FlgF is a protein of the rod in the bacterial flagellar basal body. Its site lay along two helical stretches, roughly Q12 to V26 and G205 to S223, where nonpolar side chains such as L19, V206, M209, M212 and I213 sat among charged ones such as R16, D20 and R217.

Target sequence: MENAQLINLSRQVVLRRQLDVIANNVANINTTGYKAQQLAVEEFVMPVARENSFRPGDKPLSYVADYTSSYDFSPGPSVPTGNPLDAAINGKGWFAIQTADGERYTRNGSFGINANGQLVTQDGNPVLGEGGPIILGPDDSGIQIAADGTISTSQGVRGKLRIVSFANEEILKPVGDNLFSGENPGPNAGARVTQGMIERSNVRGVVEMTRMIDVTRTYQTVSNIAKQTDDLRKDAINALGRLEA

The starting binder had 63 residues and two helices: MDEIDEIMEEAEKALDYFLEYYDKKFNEEDDDEFNYEEYEEEDEYLIKYFKYYLKLLMKYLFQ

Co-folded model of the target and the binder:
């Protein structure tokens, strides 16, 4: 009984975390540029079966198995919006965004213009060009975003979007507002953008639903095995009781 | 436990339906002729069912 209860509680914590990841992915399925969070340590369960890990609190072992935070950075589909301030990156690359905590990165190319004429994200953070924030004047019209990220208007060139790459995208950490932090951004000289398009989330509803079913069925199977073991133990105790009587 | 089993059976039936739909769609067209607008409509329908089952499942598992 106690071991089965402790195993069930540990597995419920894991199941809850897995379902929370799935729920967050589904909640962001329509979030521009969103990258799906992955459920489990795909580089593996590092289950070190430690001889002294059988006490209540074997959570460190389960904690190691579950604690990998990773994202699927594959591109989502690009869809037309018709908005000249929208841009989607073809292939790999990240828009650079200025925040109070420093430079951050996003695949969300849904941009606007603030009261100061700065190109900003929907959260008000300045979008960086290669020379700093991109600023449009009051007489600027006919905004064009070239495939290399160069932004021009009726008044001429205004800047070039800073689009970076990372040698290892697994170092990127989410920091909220669909932004990532990362170190050592490199140039992406081959970057191509398409004006008037946005990148949709790469969350796939069928995949997430399959994951929900898989993690829940696995939980049910293990719970059923634990119950069968308890029933066999109870049957053995009852049989021993009858022999003694 | 009957409630969780019922939720899971309904979710599995819905998933099977959408997998058959995607399989038919994929066989009828080349990979390069992907229609994003049509996929948006089917994703919305799938997502409504998915959110419903997920909410029920979390209710019965953790409440």
């Amino acid at each position: 009984m106690e071991n089965a209860q402790l195993i069930n509680l540990s597995r419920q914590v894991v199941l809850r975390r897995q379902l929370d990841v799935i729920a967050n992915n589904v909640a962001n399925i329509n979030t521009t540029g969103y990258k799906a969070q992955q459920l489990a340590v795909e580089e593996f369960v590092m289950p070190v079966a430690r001889e002294n890990s059988f006490r209540p609190g074997d959570k460190p072992l389960s904690y190691v198995a579950d604690y990998t935070s990773s994202y699927d950075f594959s591109p989502g589909p690009s869809v037309p919006t018709g908005n000249p301030l929208d841009a989607a990156i073809n292939g790999k690359g990240w828009f650079a965004i200025q925040t109070a905590d420093g430079e951050r990165y996003t695949r969300n190319g849904s941009f606007g213009i603030n009261a100061n004429g700065q190109l900003v994200t929907q959260d008000g953070n300045p979008v960086l060009g290669e020379g700093g924030p991109i600023i449009l004047g009051p007489d600027d019209s006919g905004i064009q975003i070239a495939a290399d990220g160069t932004i021009s208007t009726s008044q001429g060139v205004r800047g070039k979007l800073r689009i970076v790459s990372f040698a290892n995208e697994e170092i990127l950490k989410p920091v909220g507002d669909n932004l990532f932090s990362g170190e050592n951004p490199g140039p992406n000289a081959g970057a191509r953008v398409t004006q008037g398009m946005i990148e949709r989330s790469n969350v796939r509803g069928v995949v997430e639903m399959t994951r929900m079913i898989d993690v829940t069925r696995t939980y049910q199977t293990v719970s059923n095995i634990a119950k069968q073991t308890d029933d066999l133990r109870k049957d053995a105790i009852n049989a021993l009781g009858r022999l003694e009587a | 436990m009957d409630e969780i089993d019922e939720i899971m059976e309904e979710a599995e039936k819905a998933l099977d339906y959408f997998l058959e739909y995607y399989d038919k769609k994929f066989n009828e067209e080349d990979d390069d002729e992907f229609n994003y607008e049509e996929y948006e409509e089917e994703d919305e329908y799938l997502i409504k069912y998915f959110k419903y089952y997920l909410k029920l499942l979390m209710k019965y598992l953790f409440q």

All structures and binding effects described here were computed, and would need experiments to confirm them.

The first candidate carried L57D, in the binder's second helix, where the leucine had rested against target L19, M212 and T216. The substitution left the binder far weaker in prediction than the starting design, which remained the running best. No reliable placement on the target emerged. A carboxylate is costly to bury among largely nonpolar neighbors, which probably explained the loss.

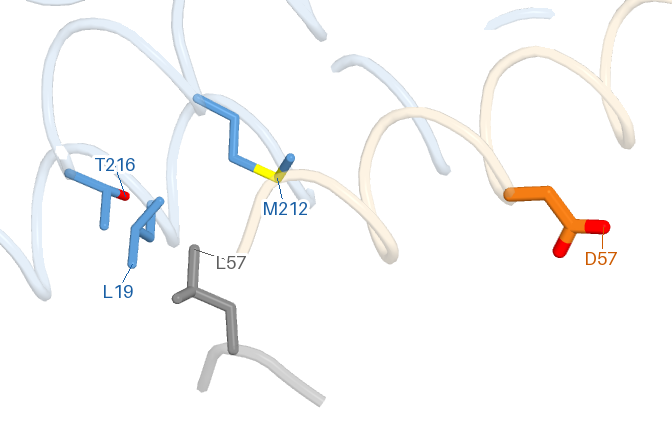
L57D laid onto the earlier design's pose beside target L19, M212 and T216, with the old side chain gray, the new one orange and target residues blue. Only one of the repeated predictions is pictured each time, with dashes for its possible hydrogen bonds; the discussion ignores those that don't recur across predictions.

In the first helix, D5K replaced an aspartate that formed a salt bridge with target R217 and a hydrogen bond to Q220. In its presence, predicted binding appeared diminished, and the aspartate was kept. The binder's position became uncertain, plausibly because a lysine facing an arginine turned attraction into repulsion.

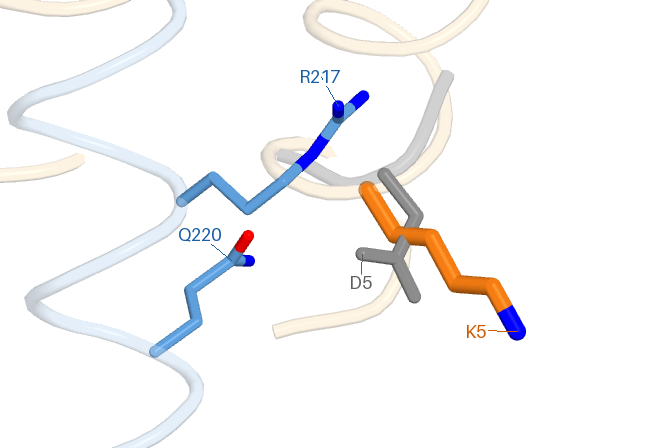
D5K with target R217 and Q220.

The next candidate combined D5P, Y36F and L54Y. Besides the aspartate's polar links, these altered Y36, which touched target V79, and L54, which met target L19, A23 and M212. Together they made for a worse predicted binder and were dropped. No dependable pose was found. Proline could not form the salt bridge and tyrosine may have crowded position 54, but the blame could not be assigned to any one substitution.

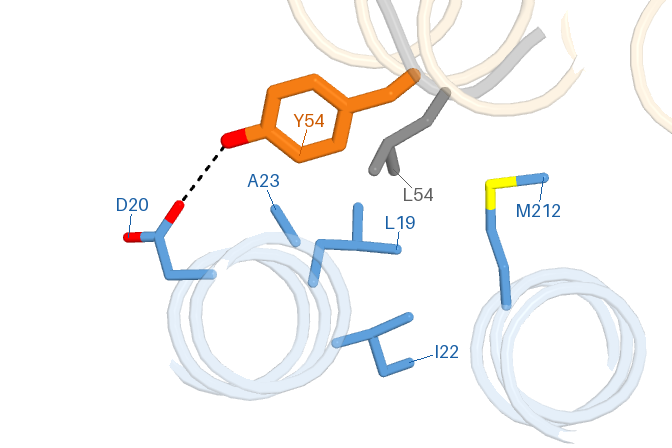
L54Y with target L19, D20, I22, A23 and M212.

L15D, F50V and F62H also came together. Binder L15 had contacted target V206, M209, T210 and I213; F50 had covered I22, V26, E208, M209 and M212; and F62 had lain against Q12, L15, R16 and L19. The trio was predicted to bind far more loosely than the running best and was discarded, with no trustworthy pose. Each substitution reduced nonpolar surface at the interface, a likely shared cause, though their separate effects were unknown.

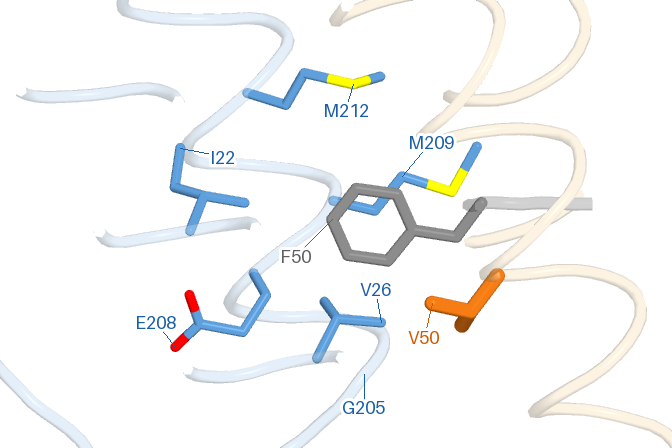
F50V laid onto the earlier design's pose beside target I22, V26, E208, M209 and M212.

L54V alone shortened the leucine that met target L19, A23 and M212. In the model, this variant looked like a worse binder than the running best, so leucine stayed. Valine still reached A23 and M212, and binder Y53 picked up M212, but positions 54 and 57 both lost target L19. The shorter branch apparently filled this space less well.

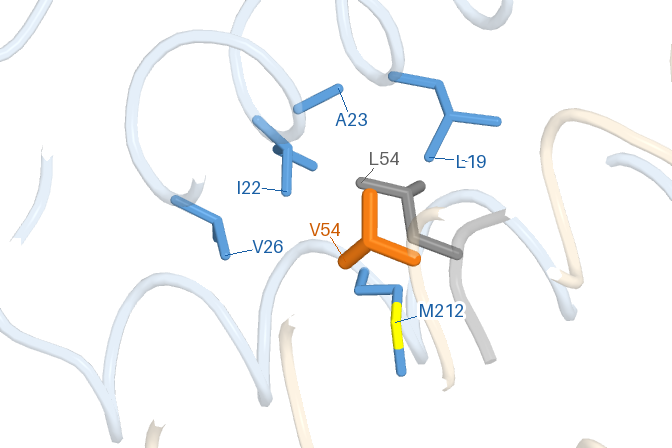
L54V with target L19, I22, A23, V26 and M212.

E12Y exchanged a first-helix glutamate that leaned on target I213 and formed a salt bridge with R217. It rendered the binder far less sticky toward the target in prediction, and was set aside. The complex could not be modelled with confidence. Tyrosine could offer I213 a nonpolar face but had no charge for R217, suggesting that the ion pair mattered, although the ring's bulk may also have hurt.

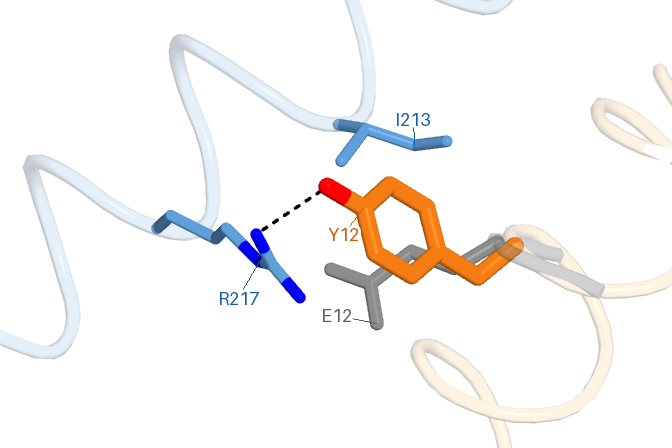
E12Y with target I213 and R217.

E40Y changed a second-helix glutamate that had no lasting contact with the target. It left the binder stronger in prediction, and this candidate became the running best. The tyrosine only grazed target R200, so the contacts did little to explain the gain.

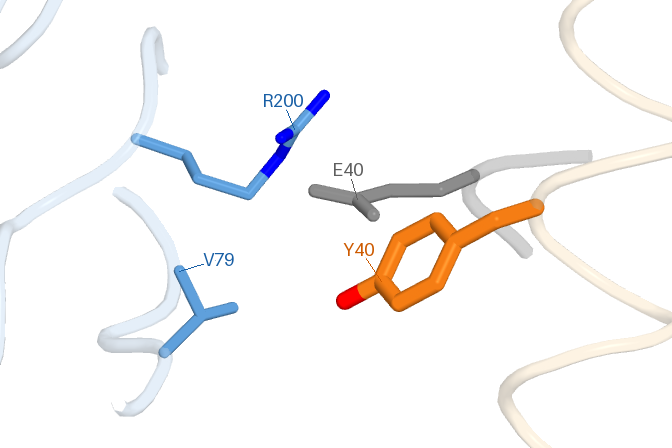
E40Y with target V79 and R200.

D43Y, F50L and M58Y were then added together in the second helix. D43 had no regular partner, F50 covered target I22, V26, E208, M209 and M212, and M58 lay against R16 and L19. With all three present, predicted binding appeared enhanced, and all were carried forward.

Y43 settled against target I29 and G205 and hydrogen-bonded to the G205 backbone. L50 kept the phenylalanine's partners except I22, while binder Y53 gained M212. Y58 retained R16 and L19 and added hydrogen bonds to D20 and to the backbone of target L19 and D20. The tyrosines may have helped by joining a ring that buries surface to a hydroxyl that finds a polar partner, but no substitution was tested alone.

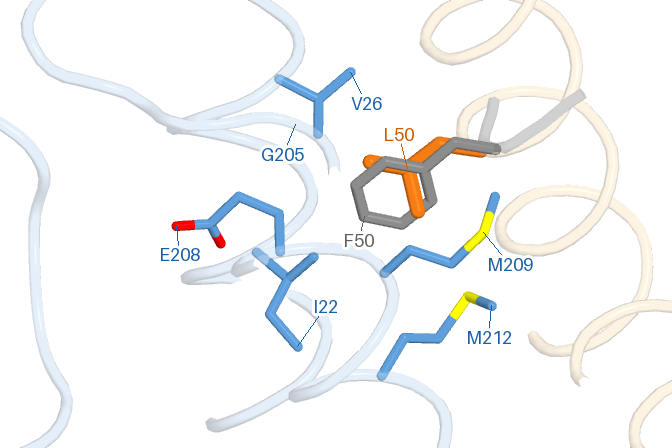
F50L with target I22, V26, E208, M209 and M212.

Y60L replaced a tyrosine near the end of the second helix that made no persistent target contact. Against the target, it made for an essentially unchanged binder in prediction, and was not adopted. Leucine found no partner either, as expected of a position outside the interface.

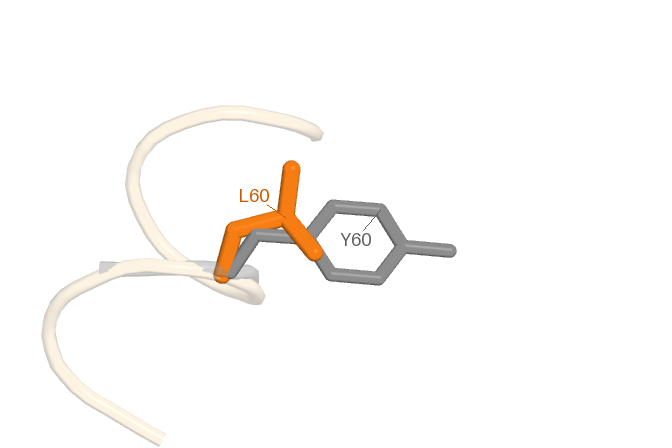
Y60L, with no target residue near enough to be drawn.

F62Y added a hydroxyl to the ring that lay against target Q12, L15, R16 and L19. The candidate was predicted to be far looser than the running best, and phenylalanine stayed. Y62 touched R16 and D20 and hydrogen-bonded to D20 and the R16 backbone, but gave up Q12, L15 and L19. Elsewhere, among other rearrangements, binder L15 lost I213 and Y43 lost I29. The new hydrogen bonds apparently did not repay the loss of the ring's nonpolar seat.

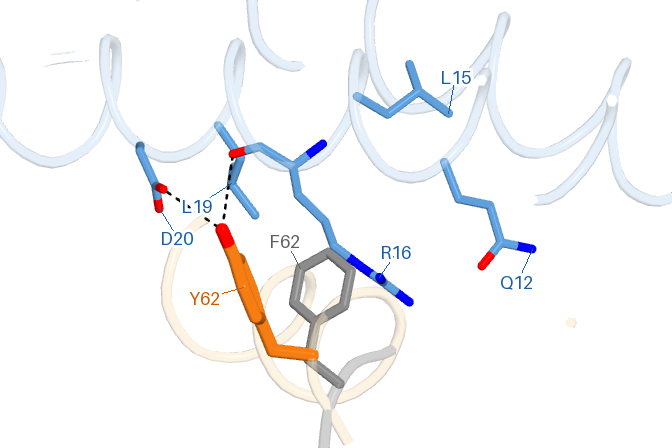
F62Y with target Q12, L15, R16, L19 and D20.

L57M put a longer, unbranched side chain in place of the leucine, which now touched target L19 and M212. The variant looked like a far worse predicted binder than the running best and was not kept. Methionine contacted M212 and T216 but missed L19, and binder Y43 slipped from I29. Taken with L57D, this suggested that the position needed leucine's shape as well as its hydrophobicity.

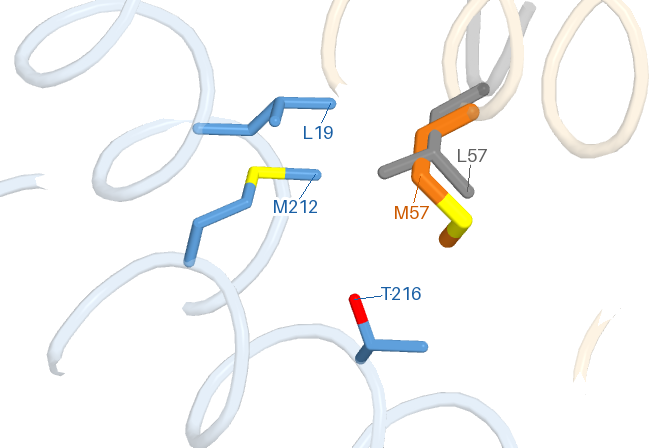
L57M with target L19, M212 and T216.

F62A removed the ring from its place against target Q12, L15, R16 and L19. In the calculation, this rendered the binder far less adhesive, and the running best stood. Alanine merely brushed R16, and the binder shifted, gaining some contacts while losing others to I29, V206 and I213. Together with F62Y, this pointed to a large, wholly nonpolar ring as an anchor for this end of the helix.

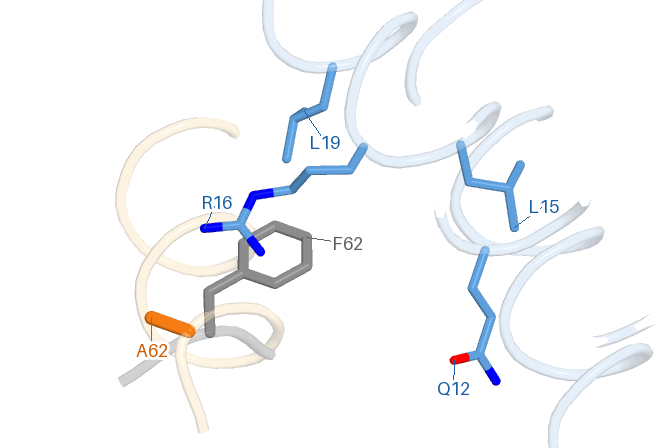
F62A with target Q12, L15, R16 and L19.

A11F enlarged a first-helix alanine that sat against target I213. It left the binder far weaker by prediction, so alanine was retained. The ring reached both M209 and I213, but binder M8 and L15 each lost I213, and Y22 lost V206. It probably acted as a wedge where the helices needed to lie close.

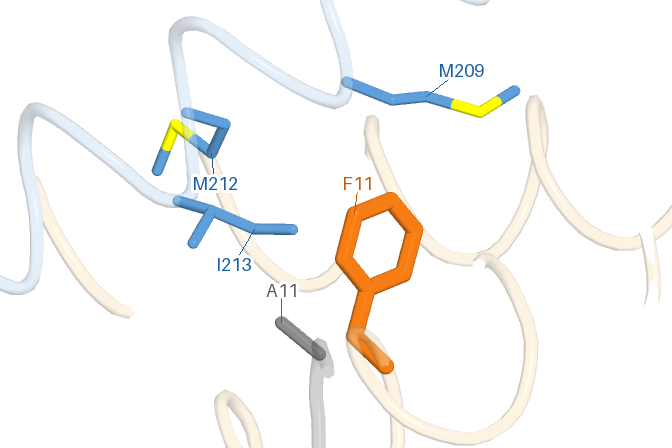
A11F with target M209, M212 and I213.

Y22H altered a first-helix tyrosine that touched target V206. In its presence, computed binding appeared enhanced, and the candidate became the running best. Histidine made no steady target contact, and binder F18 took up V206, while binder L15 lost M209 and L46 lost G205. The smaller ring may have made room for F18, but the contacts gave no clear explanation.

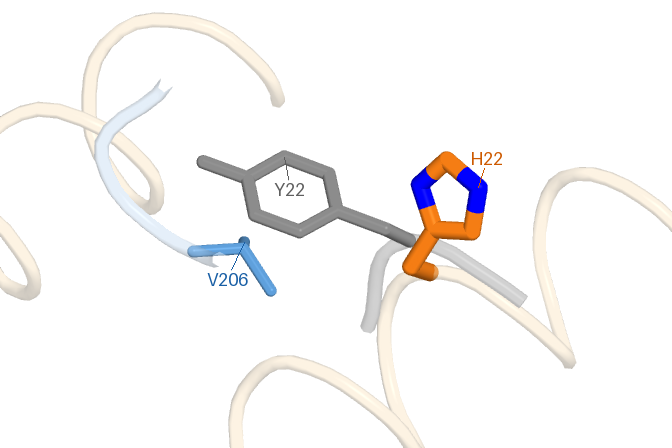
Y22H with target V206.

F18I then replaced the phenylalanine that had come to rest on target V206. It made for a far worse predicted binder and was rejected. No credible pose remained. Isoleucine, shorter and branched near the backbone, may have failed to cover V206 or to support the binder's own fold.

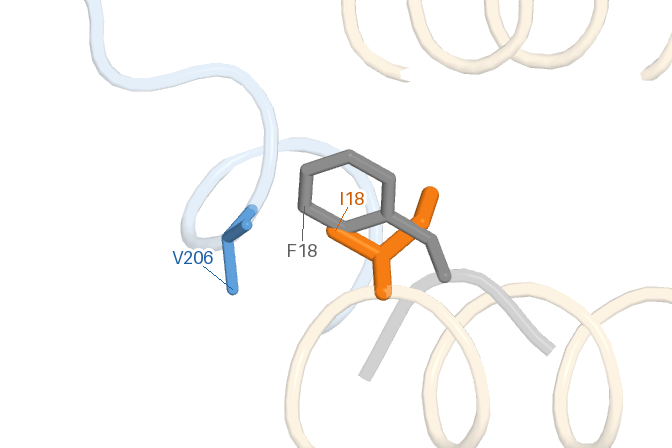
F18I with target V206.

L15F enlarged the binder leucine that by then contacted target T210 and I213. The model put it looser than the running best, and leucine stayed. The ring touched V206, M209 and I213, but left T210, and binder A11 lost I213. As with A11F, extra bulk seemed to disturb the close fit around I213.

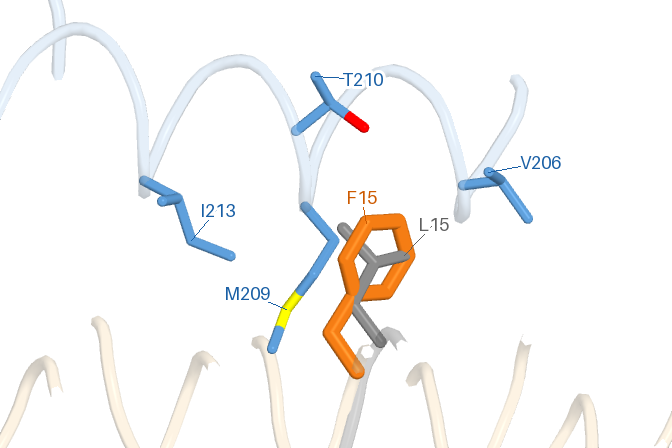
L15F with target V206, M209, T210 and I213.

Y60L was tried again, now alongside H22, with the tyrosine still lacking a steady target partner. In prediction, the variant looked like neither a better nor a worse binder than the running best, which was kept. Leucine again stayed clear of the target, consistent with a position that contributed little.

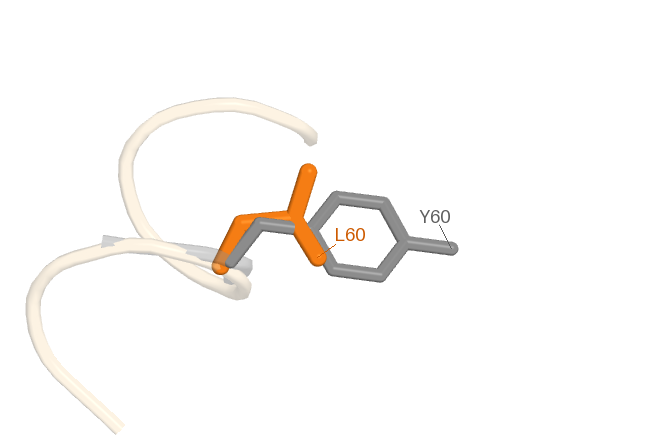
Y60L, with no target residue within drawing range.

L19I rearranged the branching of a binder leucine that only skimmed target V206. It rendered the binder about as sticky as before in the model, and was not carried forward. Isoleucine skimmed V206 too, and binder L15 gained V206 and M209 without evident benefit. So marginal a position apparently tolerated either shape.

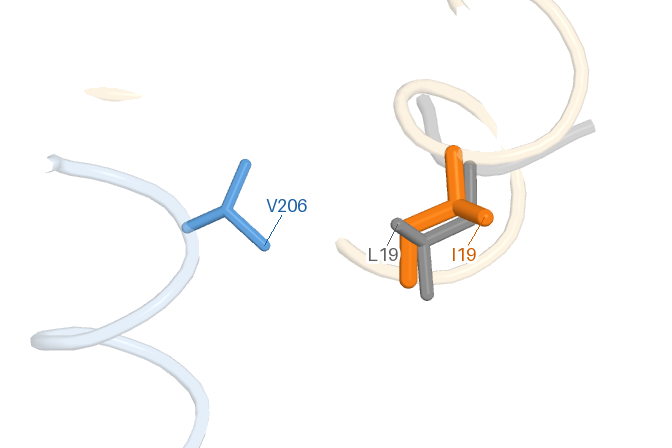
L19I with target V206.

The best design overall carried Y22H, E40Y, D43Y, F50L and M58Y. It was predicted to bind far better than the start, with a confidently modelled interface.

Final sequence: MDEIDEIMEEAEKALDYFLEYHDKKFNEEDDDEFNYEEYYEEYEYLIKYLKYYLKLLYKYLFQ

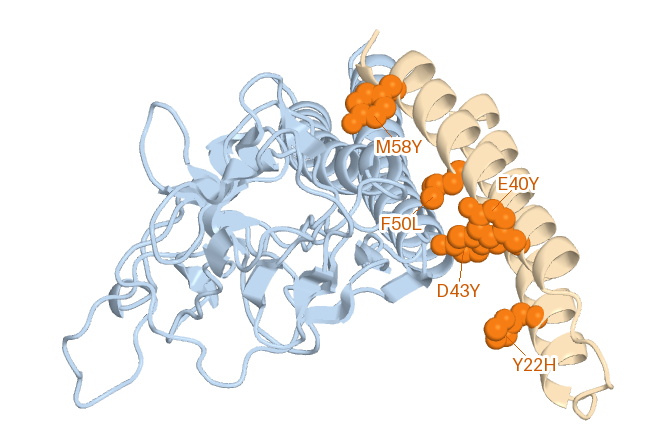
The whole final complex, with the target pale blue, the binder pale orange and side chains that differ from the start as orange spheres.

For this target, the predictions favored a closely fitted nonpolar face with polar contacts at its edges. On the binder's first helix, that meant acidic residues at 5 and 12 for target R217, and M8, a small A11 and L15 gathered around I213, with phenylalanine at 18 over V206. On the second, they favored leucines at 54 and 57 against the patch formed by target L19, A23 and M212, and phenylalanine at 62 against target L15, R16 and L19. Tyrosines at 43 and 58, hydrogen-bonding to the G205 backbone and to D20, were favored as a set with leucine at 50. Histidine at 22 and tyrosine at 40 helped for less evident reasons, while binder positions 19 and 60 tolerated the swaps tried.

The predictions disfavored charge within the nonpolar face, loss of the acids facing R217, added bulk at 11 or 15, and even modest changes of shape or polarity at 18, 54, 57 and 62. A new contact or hydrogen bond was a poor bargain when it displaced packing that already fitted.